A tryptophan on a strand of the ribonuclease E inhibitor RraB lies in the middle of the site that this nanobody faces, with helices and neighboring strands around it.

Target: MARDYEQFPDDENGDVLFRMMEHGDNLSKRREVNFSVVFPTDEAALEFAVHLLKNGQKVSLSPNEVTAHPNMIPSHENITGYENLLATDAAKWDGRNDGWGSFQQD

Starting nanobody: EVQLVESGGGVVQPGGSLRLSCVASRISYGRGRMAWYRQTPGNQRDWLATISSRGDANYADSVKGRFTVSRDNAKNTVYLQMNSLRPEDTALYYCRDKLFDYWGQGTLVTVSS

Structure prediction before any mutation:
């Protein structure tokens, strides 16, 4: 089967999104997408969570980890753009991205 | 419906091996952290292993060197290879999706002569 490399670039996120489509996920549907960011300490995670809250993001906090819950159409641009935003903002606290996912949509 | 389904449990003799599987359905194939836990009657669920989105694993001391966690993202599946099994490993084994905080129903492992 041919892969549209403009919609699904040859990178990790493109691979994930292509497989989501192959498994029947309707990628045109807006949904909540969860993004995990992990930190060296609980304090760093807390400070990052507060930072995101002050910027209007929906978040959850657990030890050493913040999960952001933006609502989006999961295009490669939106997923990768949000990951980059999180990575950039989290760098102050030595945070790093640790994956993302959503519930499958019809 | 969103489900995590464990399988591969059974009865095995001490020193034996089992491979557990955890298949996620209706969760979009993302790259979240997955973990294995076990539970005996009357006790809390004990953490055993966590595997990161990149495939990096951490283990509880009680199973380090005997258990190996791995994942196959193409199949939306996480595995727990259990070697050198002991009677104290008898428990109900659960997988957990850390990104959505879902638990499976569990698969029973019994280690006895």
């Amino acid at each position: 089967m041919a892969r549209d490399y403009e919609q699904f670039p040859d990178d990790e996120n493109g691979d994930v999104l292509f497989r989501m489509m192959e498994h029947g996920d309707n990628l045109s549907k807006r949904r909540e997408v969860n993004f995990s960011v992990v930190f060296p300490t609980d304090e760093a995670a807390l400070e990052f969570a507060v930072h995101l809250l002050k910027n209007g993001q929906k978040v959850s906090l657990s030890p050493n980890e913040v999960t952001a819950h933006p609502n989006m159409i999961p295009s490669h641009e939106n997923i990768t753009g949000y990951e980059n935003l999180l990575a950039t903002d989290a760098a102050k606290w030595d945070g790093r991205n640790d994956g993302w996912g959503s519930f499958q949509q019809d | 419906e969103v489900q995590l389904v464990e399988s591969g449990g059974g009865v095995v003799q001490p020193g034996g091996s089992l491979r557990l599987s955890c298949v996620a359905s209706r969760i979009s194939y993302g790259r979240g952290r997955m973990a294995w836990y076990r539970q005996t009657p009357g006790n809390q669920r004990d953490w055993l292993a966590t595997i990161s989105s990149r495939g990096d694993a951490n283990y509880a001391d009680s199973v380090k060197g005997r258990f190996t966690v791995s994942r196959d993202n193409a199949k939306n599946t996480v595995y727990l290879q259990m070697n050198s099994l002991r009677p104290e490993d008898t428990a109900l084994y659960y997988c957990r999706d850390k990104l959505f905080d879902y638990w499976g129903q569990g698969t029973l492992v019994t280690v006895s002569s």

All structures and outcomes here are computed, with the effect of each swap inferred from prediction and never measured. Numbering is sequential along each chain, with no antibody scheme. Swaps are in the binder, and the residues they contact are the target's. Each mutant is compared with the reference, the best design so far.

What comes of G to S at position 30, where the CDR1 glycine only brushes the target's V16, W100 and G101?

Result: The mutant is predicted to bind better and becomes the reference. S30 packs against W100 and hydrogen-bonds to its backbone, which probably ties the loop to the target's strand.

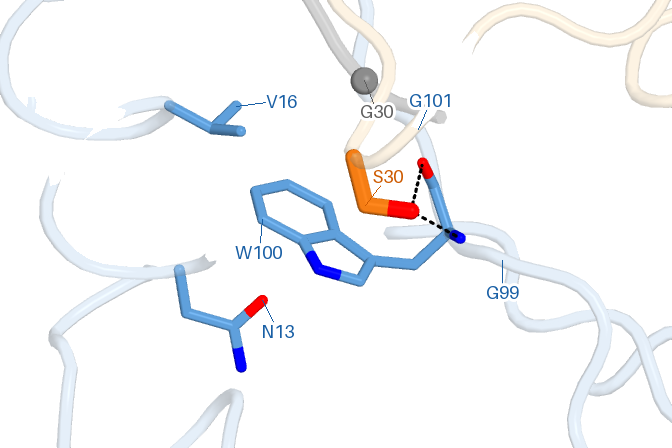
G to S at position 30, with the old residue gray, the new one orange, and target residues including V16 and W100 blue. The close-ups each come from a single predicted structure, whose polar contacts are dashed; only those that persist from model to model count as bonds in the text.

What about S to T at position 28, R to F at 31 and L to F at 99? S28 touches the target's M20 and S102, R31 forms a salt bridge with E12, and L99 in CDR3 contacts N34, S36 and W100.

Result: A large predicted loss. No reliable pose emerges, and the blame cannot be divided among the swaps.

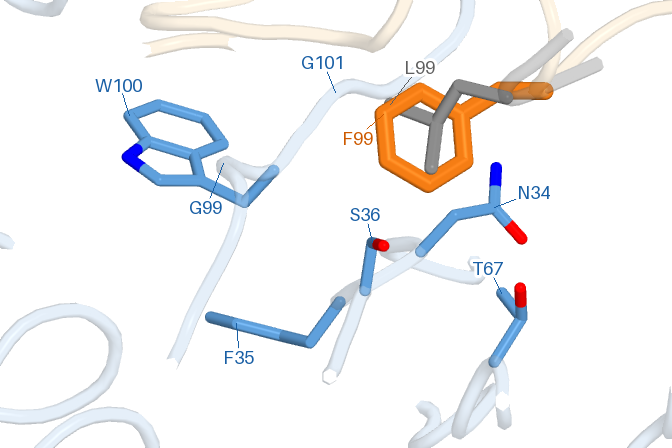
L to F at position 99, beside target N34, S36 and W100.

How does CDR3 take L to I at position 99 with F to A at 100? L99 bonds through its backbone to the target's N34, while F100 lies against N34 and G101 through F103.

Result: The pair ranks worse. I99 loses that bond and its S36 contact, and A100 keeps only F103, so thinner packing is a likely cause.

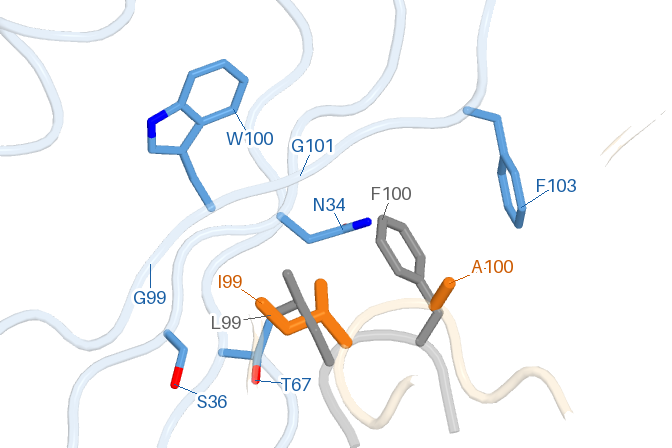
L to I at position 99 and F to A at 100, near target N34, W100 and F103.

What follows from Y to L at position 29, a tyrosine that grazes the target's V16, R19, W100 and G101?

Result: The mutant ranks far worse and has no dependable pose. Such light contacts do not explain this; the tyrosine may support the shape of CDR1.

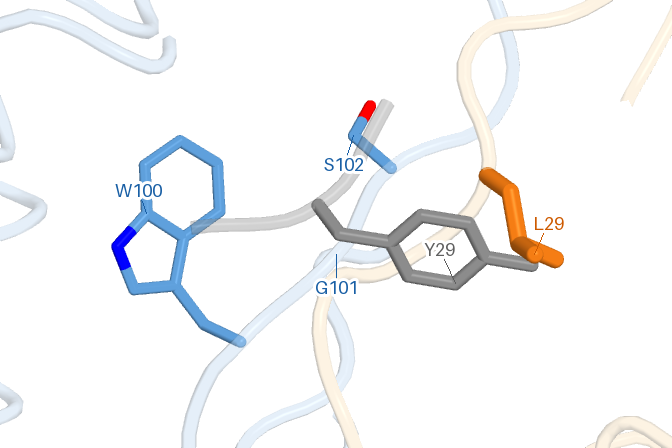
Y to L at position 29, laid onto the earlier pose near target W100, G101 and S102.

What happens with S to H at position 28 and S to G at 53? S28 packs on the target's M20 and pairs backbones with S102, while S53 in CDR2 hydrogen-bonds to D98.

Result: Together they are predicted to stabilize the complex, and both are kept. H28 adds packing against H23 and Q104 and a hydrogen bond to Q104. G53 and the binder's R54 bond to D98 through their backbones. Either the ring's reach or a closer CDR2 fit could be responsible.

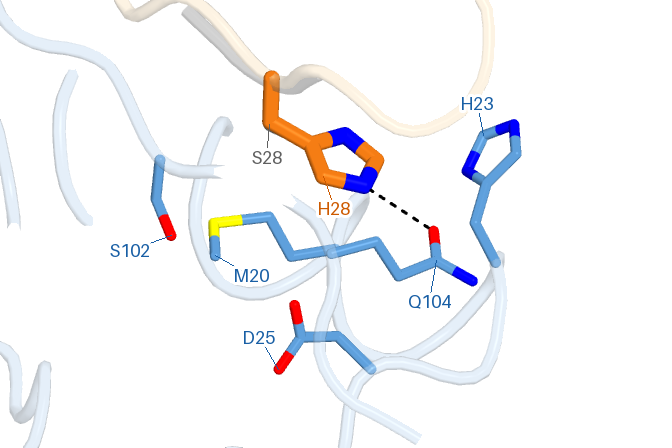
S to H at position 28, among target M20, H23 and Q104.

How does R to P at position 31 fare, given the arginine's salt bridge with the target's E12?

Result: It is predicted to bind far worse. P31 still touches E12, but the salt bridge goes, as do backbone bonds from the binder's G53 and R54 to D98 and from its L99 to N34. Proline may strain this version of the loop.

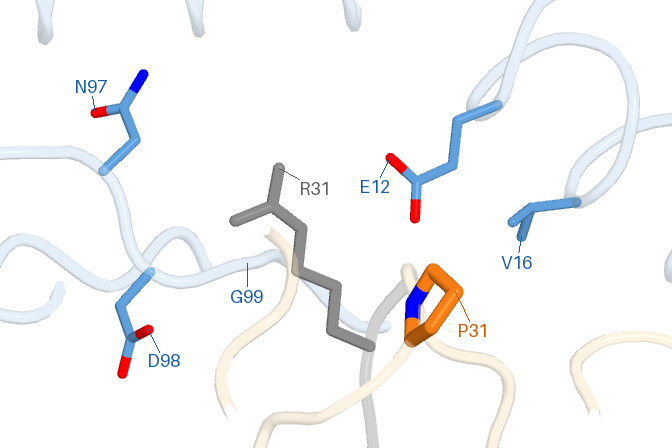
R to P at position 31, near target E12 and D98.

What does S to W at position 52 do, where serine scarcely reaches the target's D98?

Result: A predicted gain, and this becomes the reference. W52 packs against V38 and D98, its broad ring apparently covering surface that serine left open.

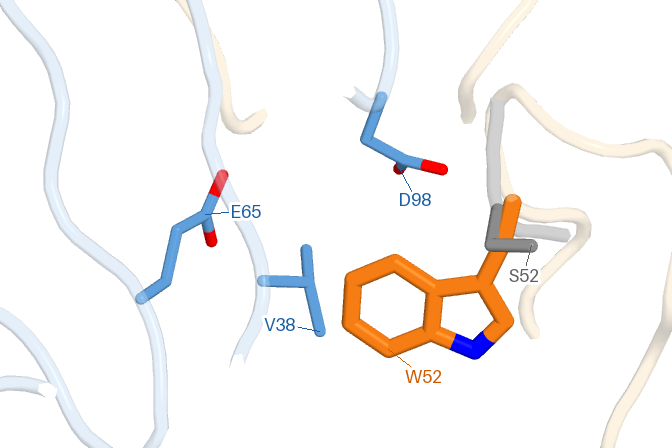
S to W at position 52, beside target V38, E65 and D98.

And N to R at position 58, a CDR2 residue with no lasting target contact?

Result: The ranking is about the same, and the swap is not kept. R58 finds no steady partner either. The binder's D56 gains a salt bridge with the target's R96, while W52 loses V38.

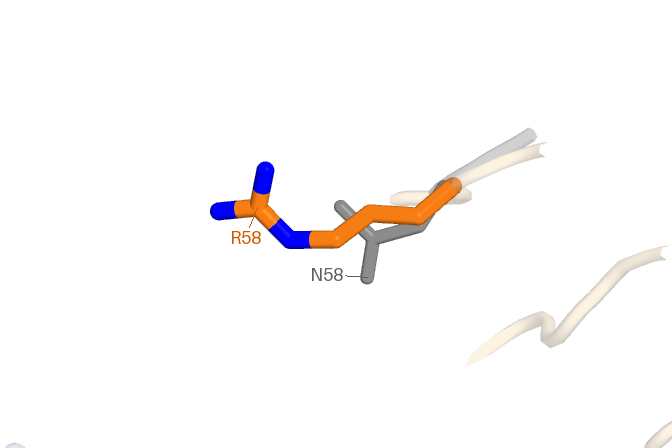
N to R at position 58, with no target residue close enough to draw.

What of R to A at position 26, S to P at 30 and R to P at 33? R26 contacts the target's Q104 and D106, S30 bonds to W100, and R33 bonds to S36 and forms salt bridges with E65 and D98.

Result: The combination is expected to hurt badly, and no trustworthy pose is found. Lost charge pairs could matter, as could prolines, which cannot donate backbone hydrogen bonds.

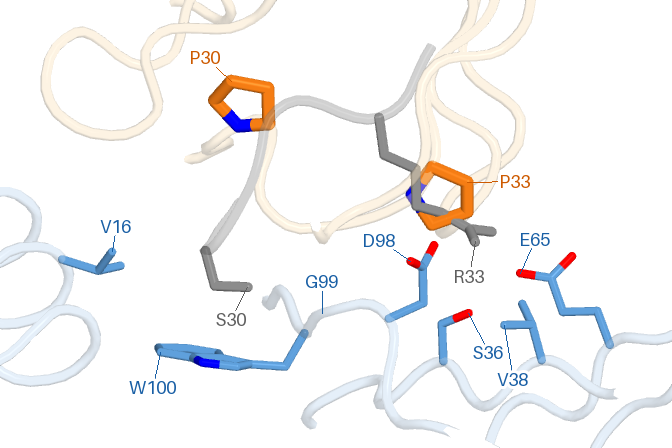
R to P at position 33 and S to P at 30, near target E65, D98 and W100.

How do R to P at position 31, G to L at 32 and A to T at 57 work together? R31 pairs with the target's E12, and the others have no steady partner.

Result: This mutant ranks better and becomes the reference. P31 rests on E12, while L32 and T57 make no stable contact. The binder's S30 gives up a bond to the W100 backbone but now reaches N13 and V16. Proline alone did poorly earlier, so its context, perhaps L32 or W52, seems to matter.

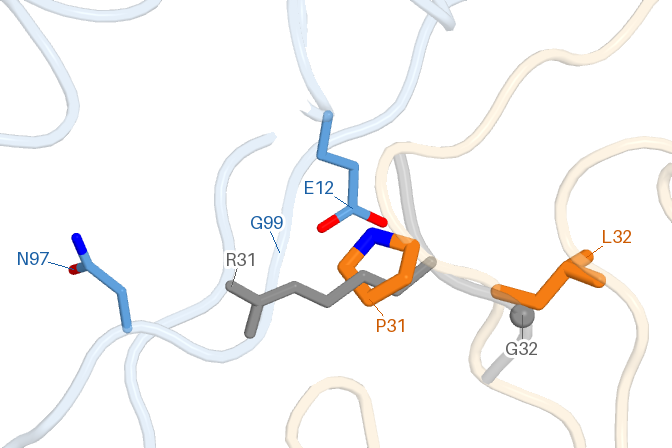
R to P at position 31 and G to L at 32, near target E12, N97 and G99.

What is the effect of S to M at position 30, where serine contacts the target's N13, V16 and W100?

Result: It is predicted to destabilize the complex greatly. The pose changes, leaving M30 with a backbone bond to R19. Methionine is probably too long for the original spot.

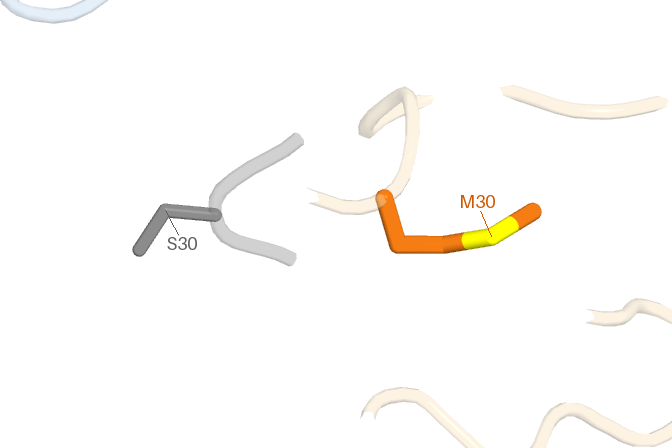
S to M at position 30, with the old binder laid onto the new pose and no target residue close enough to draw.

What about Y to R at position 29, whose ring lightly touches the target's V16, W100 and G101?

Result: Another large predicted loss. R29 also makes only glancing contacts, while the binder's H28 loses H23, its R33 loses the S36 bond and its L99 the N34 bond. As with leucine, the loop may miss the tyrosine's support.

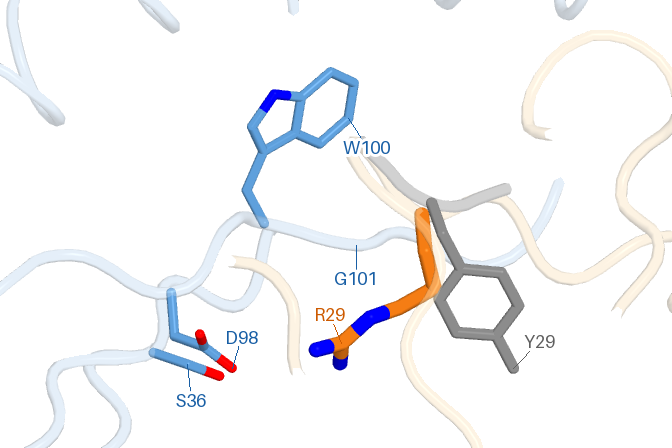
Y to R at position 29, near target S36, D98 and W100.

How do I to T at position 27 and R to Q at 54 turn out? I27 packs against the target's F103, and R54 bonds to D98 while lying against the likewise positive R96.

Result: The pair ranks far worse. Q54 removes the charge repulsion and bonds to the N97 backbone, but T27 only skims F103, which the binder's V2 also loses. Weaker nonpolar packing is a plausible cause, though neither swap is tried alone.

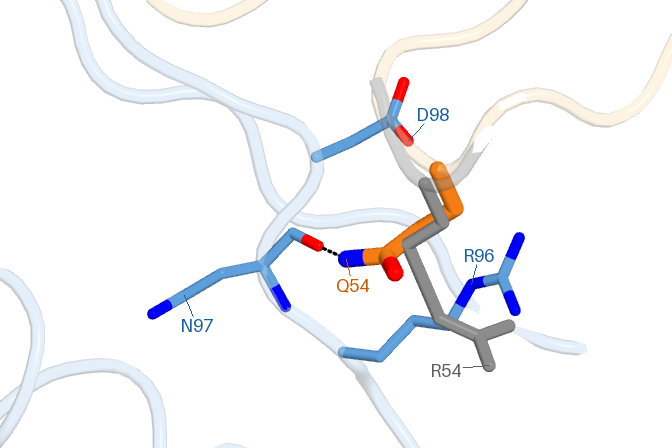
R to Q at position 54, beside target R96, N97 and D98.

What happens with R to K at position 33, which engages the target's S36, E65 and D98?

Result: No real change is predicted, and arginine stays. K33 makes the same contacts, suggesting that either positive side chain suits this acidic patch.

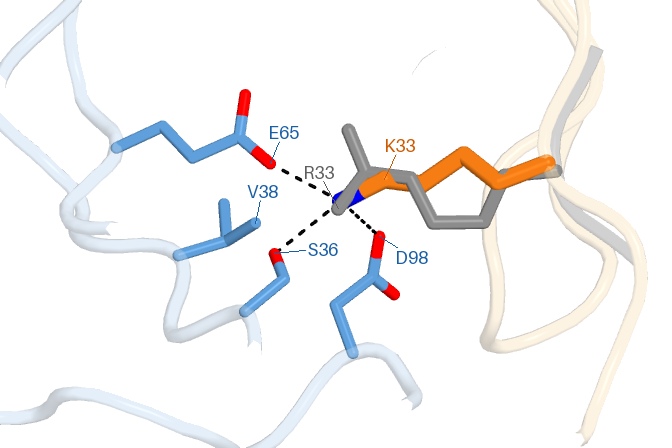
R to K at position 33, facing target S36, E65 and D98.

And P to F at position 31, where proline rests against the target's E12?

Result: The mutant is predicted to bind worse. F31 still touches E12, but the binder's S30 leaves N13 and V16 and regains its bond to the W100 backbone. Proline may help position its neighbor in this version of the loop.

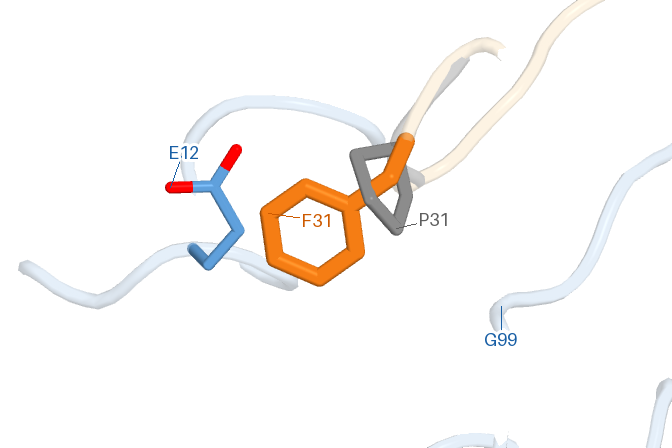
P to F at position 31, near target E12 and G99.

What comes of I to A at position 27 with F to R at 100? Both old residues pack on the target's F103, and F100 also covers N34, G101 and S102.

Result: The pair is expected to hurt. Both new residues still touch F103, and R100 hydrogen-bonds to N34, but packing on G101 and S102 disappears, as does the bond from the binder's L99 to N34. The patch seems to favor bulky nonpolar partners.

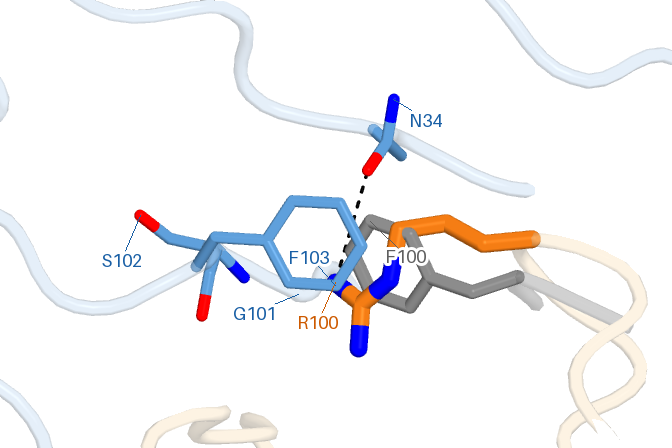
F to R at position 100, beside target N34, G101, S102 and F103.

What does S to G at position 30 do to a residue that contacts the target's N13, V16 and W100?

Result: It ranks about level, and serine stays. G30 keeps only the backbone pairing with W100, so serine's earlier advantage appears to depend on the surrounding sequence.

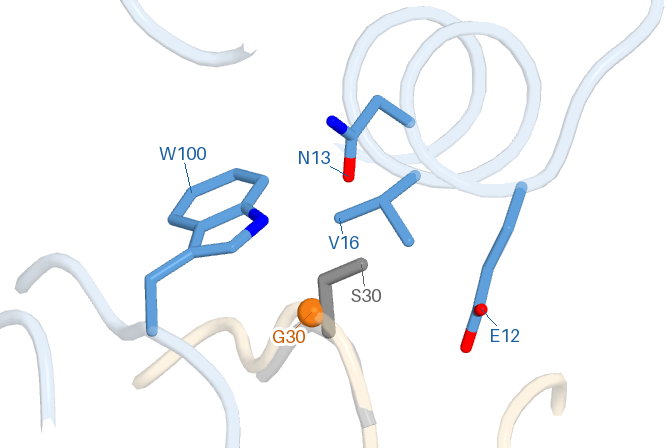
S to G at position 30, near target N13, V16 and W100.

How does G to R at position 53 fare, where the glycine backbone bonds to the target's D98?

Result: It is predicted to bind much worse. R53 contacts D98 and G99, but the binder's W52 loses V38 and D98, and its R54 loses the D98 bond. The long side chain probably crowds CDR2 out of place.

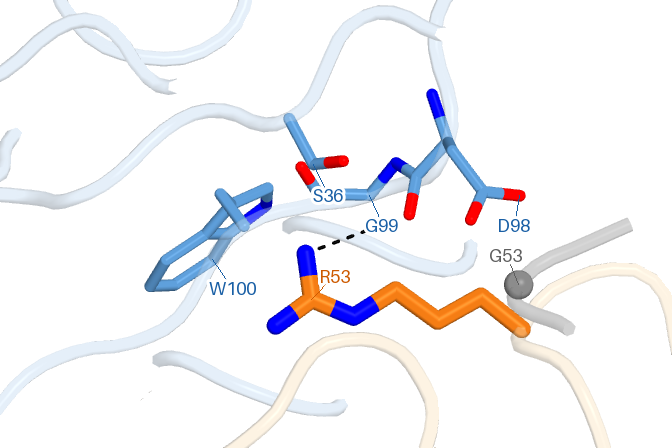
G to R at position 53, near target D98, G99 and W100.

What about D to E at position 56, which forms a salt bridge with the target's R96?

Result: The prediction is essentially unchanged, and aspartate stays. E56 keeps the bridge, so either length of acid seems to fit.

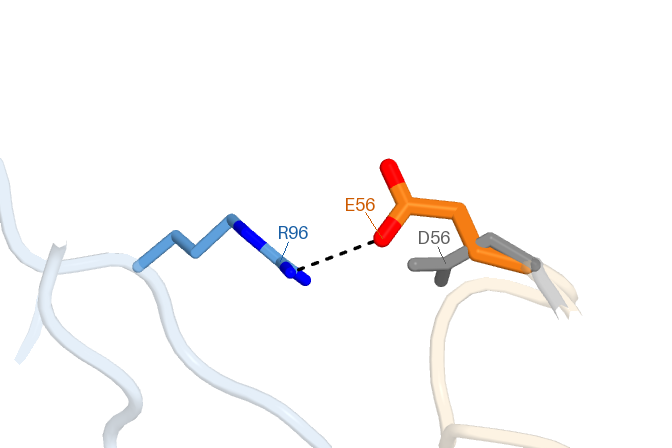
D to E at position 56, beside target R96.

The best design overall carries H28, S30, P31, L32, W52, G53 and T57. It ranks far better than the start, and its interface is predicted with confidence.

Final nanobody: EVQLVESGGGVVQPGGSLRLSCVASRIHYSPLRMAWYRQTPGNQRDWLATIWGRGDTNYADSVKGRFTVSRDNAKNTVYLQMNSLRPEDTALYYCRDKLFDYWGQGTLVTVSS

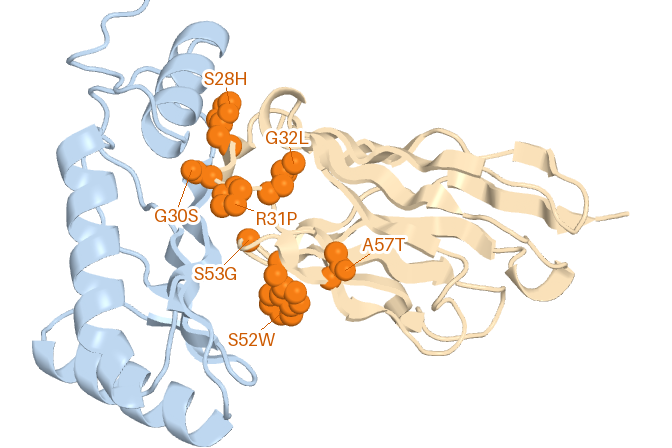
The final complex, with the target pale blue, the binder pale orange and the changed side chains as orange spheres.

The predictions favor a binder whose CDR1 backbone pairs with the target's W100, S102 and Q104. That loop does best with histidine at 28 toward M20 and H23, tyrosine at 29 and a small residue at 30. Proline at 31 is favored only in the company of other swaps. The binder's V2, I27, F100 and Y102 give the target's F103 nonpolar and aromatic cover, and its L99 lies against N34 and W100.

Around the target's D98, the predictions favor a positive residue at binder position 33, tryptophan at 52 reaching V38, and a small residue at 53, with an acid at 56 facing R96. They disfavor long side chains at 30 or 53, leucine or arginine at 29, and combinations that shrink or add polarity to the side chains around F103.